Designing an antibody against a DUF4160 domain-containing protein

Our target is a bacterial DUF4160 domain-containing protein: MPTVFQDGPYSFVFFSSDQGEPPHIHVKRERQIAKFWLNPTSLAKNRGFKEHELNEIGRLVVKHQKPLLEAWHDYFGS

The starting antibody Fv, with heavy (H:) and light (L:) chains each numbered sequentially, is: VH: QVQLQQSGPELVKPGVSVKISCKASGYTIKSLQIYWVKQRPGQGLEWIGWITLYNGSTKYNEKFKGKATLTADTSSSTASMQLSSLTSEDSAVYFCARRKVHALKYWGQGTSVTVSS VL: DIVLTQSPASLAVSLGQRATISCRASESVYEDGVNELNWYQQKPGQPPKLLIYRASALASGIPARFSGSGSRTDFTLTINPVEADDVATYYCQQDAEDDITFGSGTKLEIK

The predicted pose of the binder on its target:
Amino acid sequence: MPTVFQDGPYSFVFFSSDQGEPPHIHVKRERQIAKFWLNPTSLAKNRGFKEHELNEIGRLVVKHQKPLLEAWHDYFGS
Amino acid sequence: QVQLQQSGPELVKPGVSVKISCKASGYTIKSLQIYWVKQRPGQGLEWIGWITLYNGSTKYNEKFKGKATLTADTSSSTASMQLSSLTSEDSAVYFCARRKVHALKYWGQGTSVTVSS
Amino acid sequence: DIVLTQSPASLAVSLGQRATISCRASESVYEDGVNELNWYQQKPGQPPKLLIYRASALASGIPARFSGSGSRTDFTLTINPVEADDVATYYCQQDAEDDITFGSGTKLEIK
């Protein structure tokens, strides 16, 4: 499970089991985790983040979308 | 395609610092990590930490906090490691490696650091 | 940290025979549906070279006589048949945590 990078308190990670799905990213902080689709960017699942935190995370996912898509394609070879 | 070119060997005195570099050339996904690995003569491999070239995010092996400092220059695609307060225990070959998603696929040639009194 | 214990520390194998190297993890490396356990070959004066990833997937350009097996905590690298070019030290490495670790290494020699 590689951490793609960190921005502030958030870690941006992929799971190996995500193969075959549309491009997405998991964003973690402590015990909270959220899943965002990358193309286009939208929230897919949330576990533990509050709405204002999800809004902040959403902005970061948009900010980093291009490098996250590049990393996805390198990770899954598509 | 991807090459990691490390700086040349270092012969240094105890107590000083040394900085070694790792330049990525060819196509490089800057959002993935560059790992640093230590190998003492005749011994195994020890992870030091990683840094992303994209934004300089780092993670350190706790054993190397205070010993190693990782930096990145994104414009030149160069990662660097500074080793401080050198002792004979720091004499080793230091590798940089690029993480491809599943494993460390691309490795630099290694930089030998010799700490002599 | 996940400790990886390799056995044997060294072995000598005749050309054309099978070599078997074990790696045991102190905790499961089964992460998110896969075993995050890799194998590397290292020859003197060279960097490590990736052989196997995800316990059993053969890396690009690696001969099919290298294979990996195992699950969770117990893993095996098999070289069959052993060739002269296989003289090296072999390391397992786990990637189930951010803090990656390497096994102690197994030195392979030709008898």

All the structures and binding effects here are computed and would need testing at the bench.

We begin with H:threonine 52 to serine and H:valine 101 to lysine. Incorporating them is predicted to boost affinity. In CDR-H2, position 52 goes from resting against the target's Phe5 to just grazing Val4 and Phe5 (target residues carry no prefix). In CDR-H3, valine's contact with Tyr75 gives way to a hydrogen bond from lysine to the Gly77 backbone, and L:Glu31 also picks up Met1. A long polar side chain may suit the loop beyond the target's helix, though we cannot credit either mutation alone. This candidate becomes our reference, the best design so far.

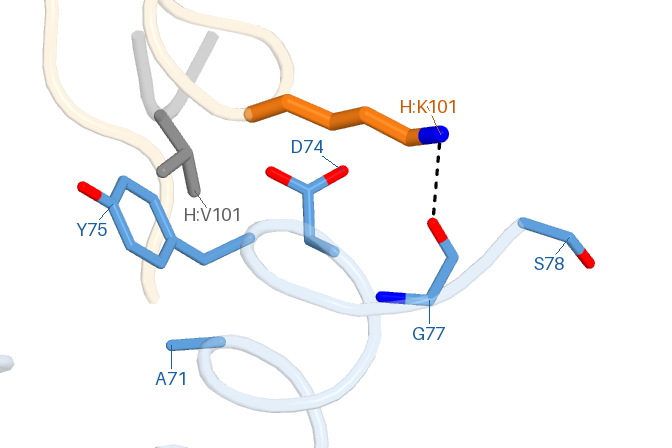
H:valine 101 to lysine near Tyr75 and Gly77, with the old side chain gray, the new one orange and the target blue. Each close-up shows one of several predicted models, with close polar atoms joined by dashes; the text goes by what most predictions agree on, which may be fewer bonds.

The variant with H:serine 57 to valine and L:alanine 96 to leucine is predicted to bind far worse. H:Ser57 lies against Gln6 and hydrogen bonds to its backbone, while L:Ala96 has no stable contact. The candidate cannot be placed reliably on the target. Losing the serine hydroxyl is a plausible cause, and we keep the reference.

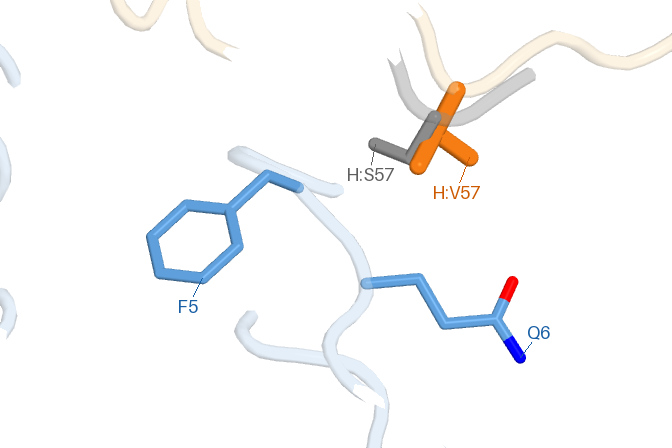
H:serine 57 to valine, with Phe5 and Gln6.

On its own, H:serine 52 to isoleucine greatly weakens predicted binding, leaving no dependable model of the complex. Serine only brushes Val4 and Phe5, and threonine fitted here earlier, so the larger isoleucine may exceed the room beside this target strand.

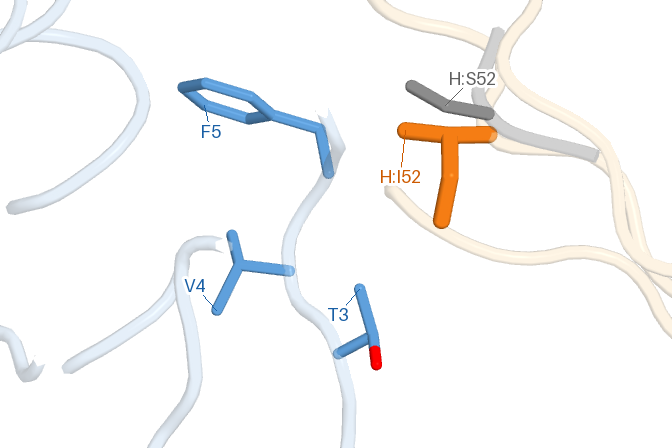
H:serine 52 to isoleucine, with Thr3, Val4 and Phe5.

Incorporating L:aspartate 95 to threonine is expected to leave affinity about the same. Both side chains only skim Met1, suggesting that the charge matters little here. H:Arg99 loses its contact with Tyr75 and L:Glu31 its hydrogen bond to Met1, at no clear cost. The reference stands.

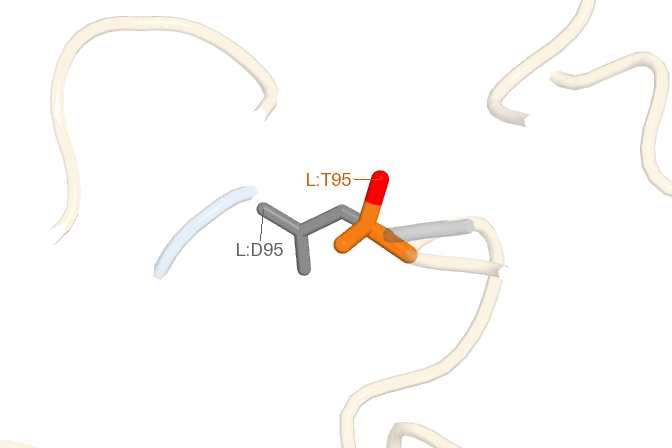
L:aspartate 95 to threonine, with no target residue close enough to draw.

The candidate combining H:serine 52 to glycine with H:serine 57 to phenylalanine is predicted to bind worse. Glycine gives up the light touch on the strand, and phenylalanine still meets Gln6 but without the backbone hydrogen bond. H:Asn55 also comes away from Phe5, and H:Ser31 from Pro67. Together the mutations seem to loosen the hold on the strand, and neither is kept.

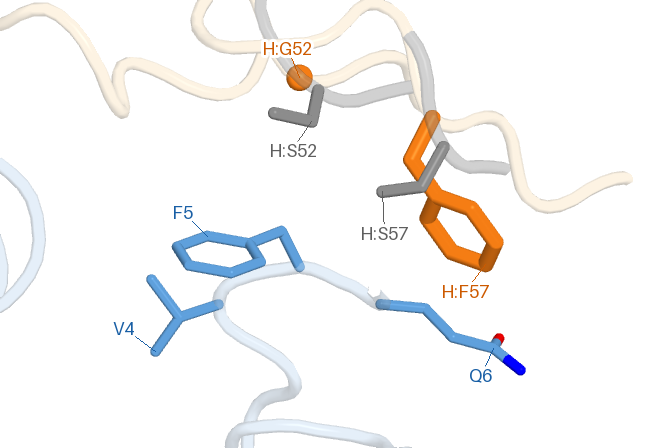
H:serine 52 to glycine and H:serine 57 to phenylalanine, with Val4, Phe5 and Gln6.

In CDR-H1, H:isoleucine 29 to valine has essentially no effect on predicted binding. Valine leans on Glu70 as isoleucine does, so the extra carbon appears dispensable. The bond from L:Glu31 to Met1 again disappears without a clear penalty. We stay with isoleucine.

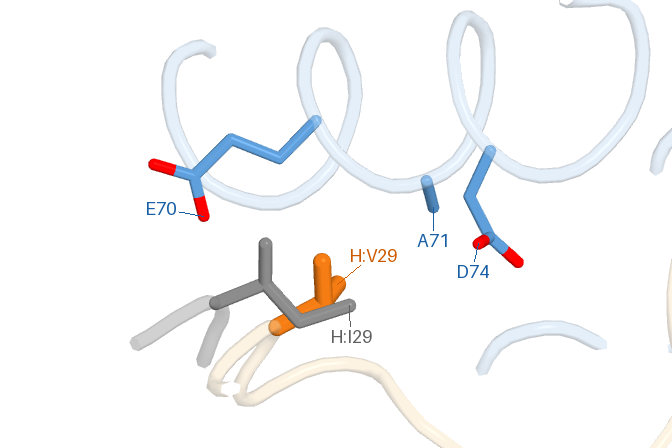
H:isoleucine 29 to valine, with Glu70, Ala71 and Asp74.

Incorporating H:histidine 102 to leucine and L:glutamate 36 to asparagine is predicted to make little difference to affinity. Histidine sits against Ser16, whereas leucine sits against Tyr75, and the shorter asparagine loses glutamate's hydrogen bond to Ser16. A new hydrophobic contact may offset the loss, or both may matter little. The reference is unchanged.

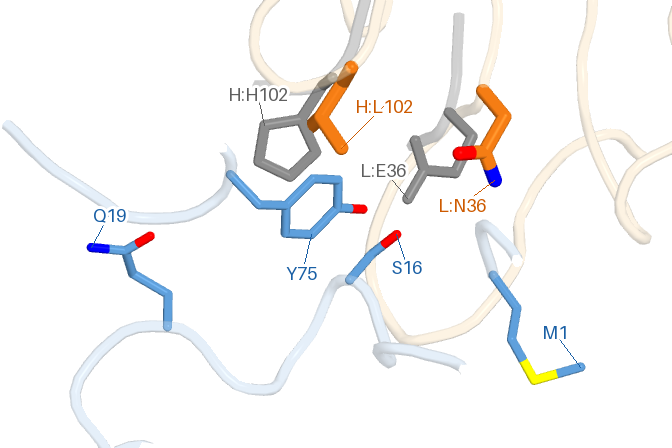
H:histidine 102 to leucine and L:glutamate 36 to asparagine, with Ser16, Gln19 and Tyr75.

The H:tyrosine 54 to phenylalanine variant is expected to bind far worse. Tyrosine nestles against Phe5, His64 and Pro67, bridging strand and helix, and hydrogen bonds to His64. We have removed only a hydroxyl, yet no convincing binding arrangement remains. That suggests the bond to His64 helps anchor the ring, so tyrosine stays.

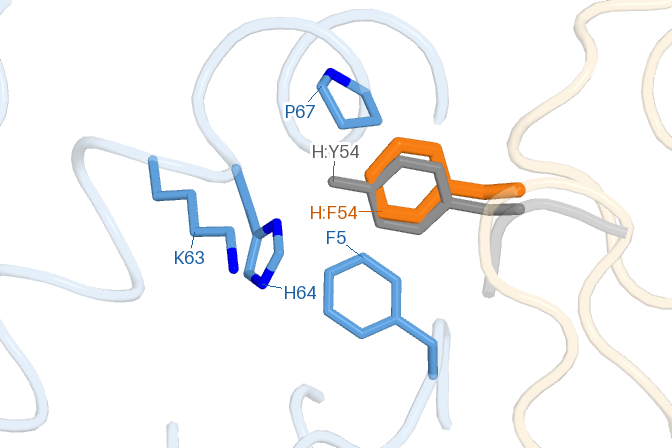
H:tyrosine 54 to phenylalanine, with Phe5, His64 and Pro67.

Pairing H:asparagine 55 to glutamate with H:lysine 100 to tyrosine sharply weakens predicted binding. Asparagine touches Phe5 and hydrogen bonds to the Gln6 backbone, and lysine forms a salt bridge with Asp74. Glutamate lacks the amide donor and tyrosine lacks the charge, so either could explain why the modelled complex becomes unreliable. We drop both.

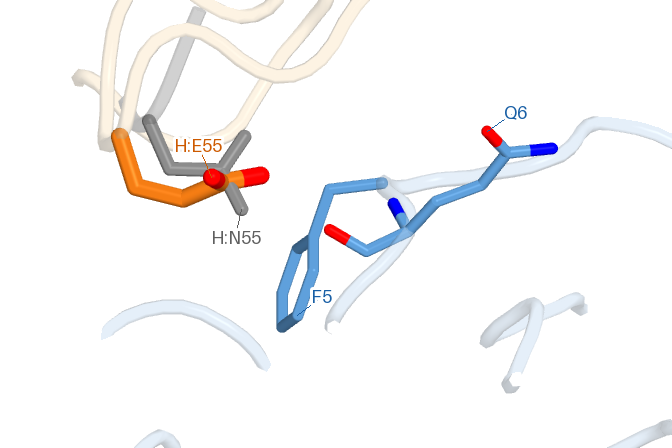
H:asparagine 55 to glutamate, with Phe5 and Gln6.

Incorporating H:serine 31 to alanine and L:alanine 96 to leucine is expected to boost affinity. Serine touches Pro67 and hydrogen bonds to its backbone, while alanine lies against both Pro67 and Phe5, a nonpolar patch that plausibly suits a methyl group. Position L:96 has no lasting contact before or after, though an indirect contribution is possible. The gain comes despite lost hydrogen bonds from H:Gln33 and L:Asp98 to Thr3, and from L:Glu31 to Met1. This is our new reference, and its tolerance of leucine points toward H:Val57 as the earlier problem.

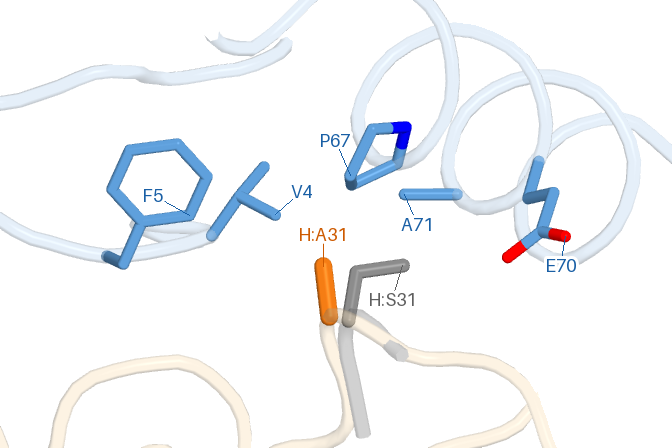
H:serine 31 to alanine, with Phe5 and Pro67.

The variant carrying H:tryptophan 50 to tyrosine and H:lysine 100 to histidine is predicted to bind worse. Tryptophan presses against Thr3, but the smaller tyrosine hardly reaches Thr3 or Gln6. Histidine, shorter than lysine and mostly neutral, loses the Asp74 salt bridge, and H:Arg99 leaves Tyr75. New hydrogen bonds to Thr3, Gln6 and Ser16 elsewhere apparently cannot compensate, so the reference holds.

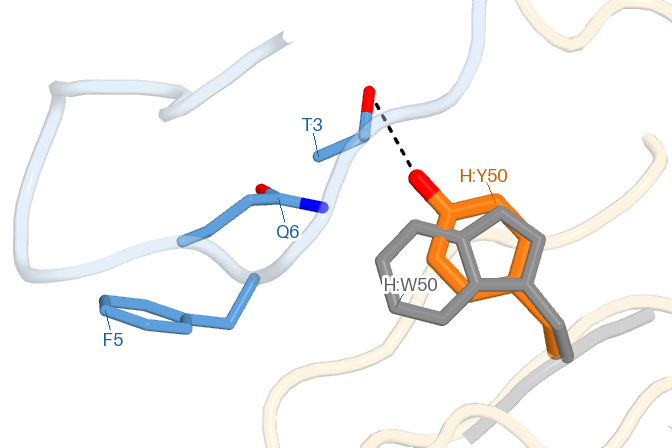
H:tryptophan 50 to tyrosine, with Thr3, Phe5 and Gln6.

Together, H:isoleucine 29 to phenylalanine and H:serine 57 to glutamine greatly weaken predicted binding, and no trustworthy placement emerges. In the reference, isoleucine lies along Glu70, Ala71 and Asp74, and serine bonds to the Gln6 backbone. Both replacements are larger, so crowding at either site is possible. Neither goes forward.

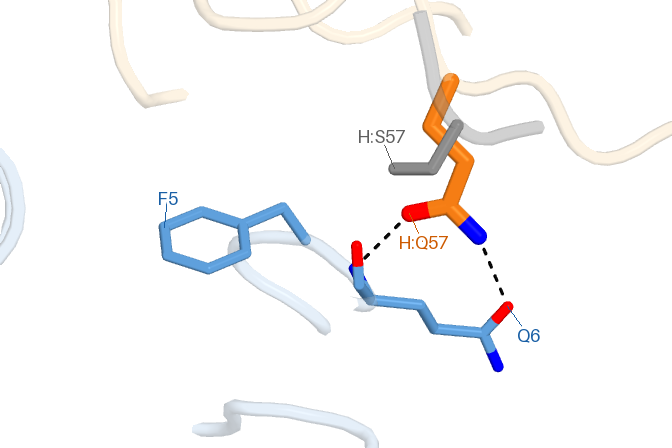
H:serine 57 to glutamine, with Phe5 and Gln6.

Incorporating H:glutamine 33 to proline is predicted to boost affinity. Proline keeps the contact with Val4 but gives up glutamine's hydrogen bond to its backbone. The neighboring H:Leu32 now settles against Ala71 and Asp74, while the H:Lys30 backbone lets go of Glu70. Proline restricts backbone shape, so it may help by holding the leucine toward the helix. This candidate becomes the reference.

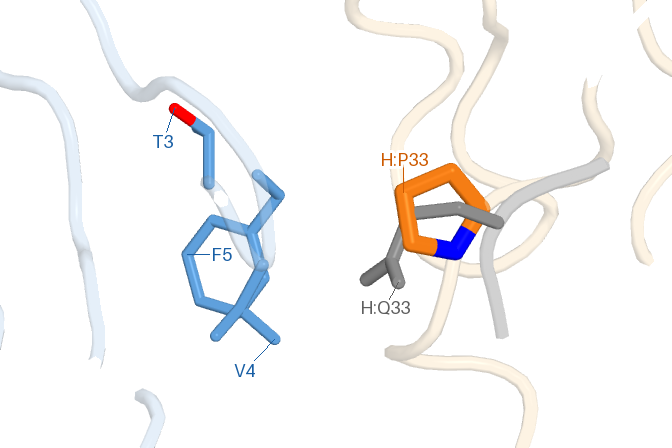
H:glutamine 33 to proline, with Thr3, Val4 and Phe5.

The candidate with H:tyrosine 54 to proline and H:lysine 100 to arginine is expected to bind far worse. Proline retains only Pro67, losing Phe5 and the His64 bond. Arginine, though still positive, merely grazes Asp74 and Gly77 without a salt bridge. H:Ser52 gains contact with Phe5, but H:Ala31 loses it, and contacts with Ala71 and Met1 also go. Given the phenylalanine result, losing tyrosine could be enough to explain this. We keep the reference.

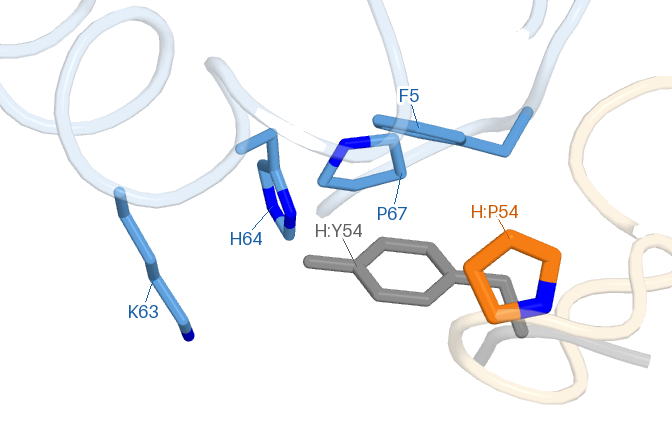
H:tyrosine 54 to proline, with Phe5, His64 and Pro67.

Combining H:alanine 31 to histidine with H:serine 57 to tyrosine strongly weakens predicted binding. Histidine keeps Pro67 and trades Phe5 for Ala71 and a hydrogen bond to Glu70. Tyrosine bonds to Gln6, but no longer to its backbone. H:Lys100 and H:His102 gain hydrogen bonds, while H:Ile29 loses its hold on the helix. The larger side chains may displace the loops, although the contacts do not fully explain so large a drop. Both are set aside.

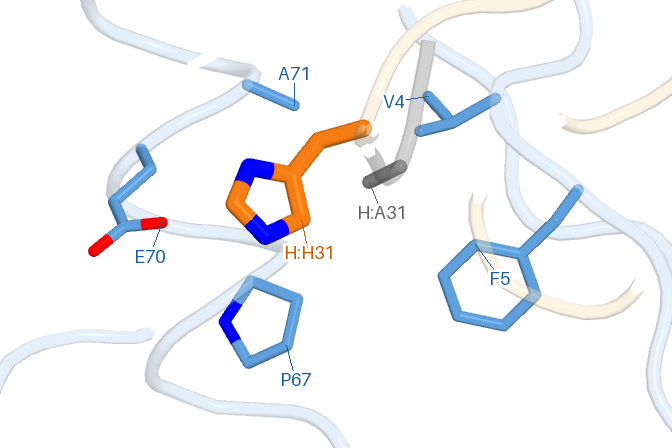
H:alanine 31 to histidine, with Phe5, Pro67, Glu70 and Ala71.

Incorporating H:arginine 98 to tyrosine is expected to boost affinity. Arginine formed a salt bridge with Asp74 in the starting design, but in the reference it scarcely reaches that residue. Tyrosine hydrogen bonds to it. H:Leu32 adds Val4 and Tyr75, and H:Lys100 fits more closely against Asp74, while H:Ile29 leaves Ala71 and Asp74 and L:Glu31 leaves Met1. A well-placed neutral donor seems to serve better than a poorly placed charge, and we keep it.

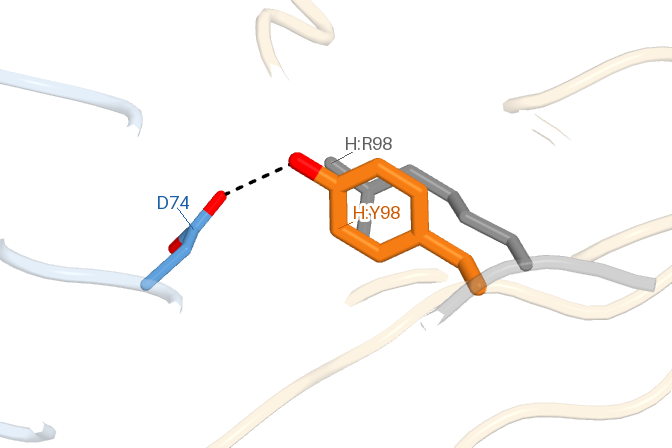
H:arginine 98 to tyrosine, with Asp74.

That candidate is the best overall, with a confidently modelled interface and predicted binding far better than at the start. It carries H:Ala31, H:Pro33, H:Ser52, H:Tyr98, H:Lys101 and L:Leu96, whose backbone now hydrogen bonds to that of Met1.

Its sequence is: VH: QVQLQQSGPELVKPGVSVKISCKASGYTIKALPIYWVKQRPGQGLEWIGWISLYNGSTKYNEKFKGKATLTADTSSSTASMQLSSLTSEDSAVYFCAYRKKHALKYWGQGTSVTVSS VL: DIVLTQSPASLAVSLGQRATISCRASESVYEDGVNELNWYQQKPGQPPKLLIYRASALASGIPARFSGSGSRTDFTLTINPVEADDVATYYCQQDLEDDITFGSGTKLEIK

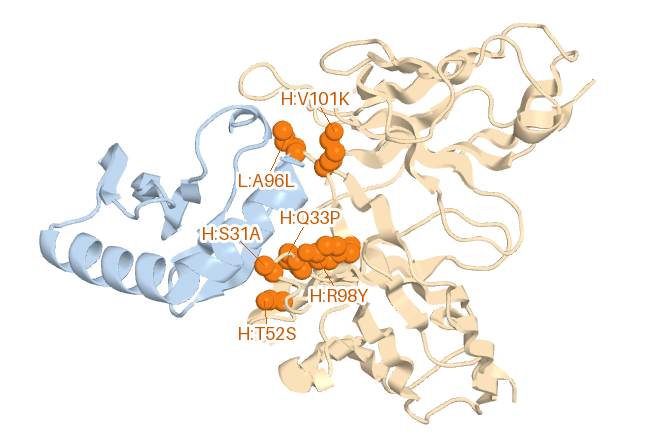
The whole final complex, with the target pale blue, the binder pale orange and side chains that differ from the start as orange spheres.

So what does this target want? Around the strand from Val4 to Gln6 and the helix beside it, the predictions favor tyrosine at H:54, with its ring against Phe5 and Pro67 and its hydroxyl available to His64. They favor a small serine at H:52, and proline at H:33 beside a leucine that spans strand and helix. With less certainty, because these positions changed only in pairs, they favor alanine at H:31, a broad tryptophan at H:50, and asparagine at H:55 and serine at H:57 to bond with the Gln6 backbone.

Around Asp74, the predictions favor tyrosine at H:98 and, again from paired mutations, lysine at H:100 for the salt bridge and at H:101 to reach Gly77. H:His102 and the light chain cover the Ser16 side, which appears more forgiving. The predictions argue against removing the H:Tyr54 hydroxyl or putting isoleucine at H:52, and suggest caution with anything larger at H:31 or H:57 or with replacing H:Lys100. Extra hydrogen bonds do not guarantee better predicted binding, especially when they come at the expense of a close fit.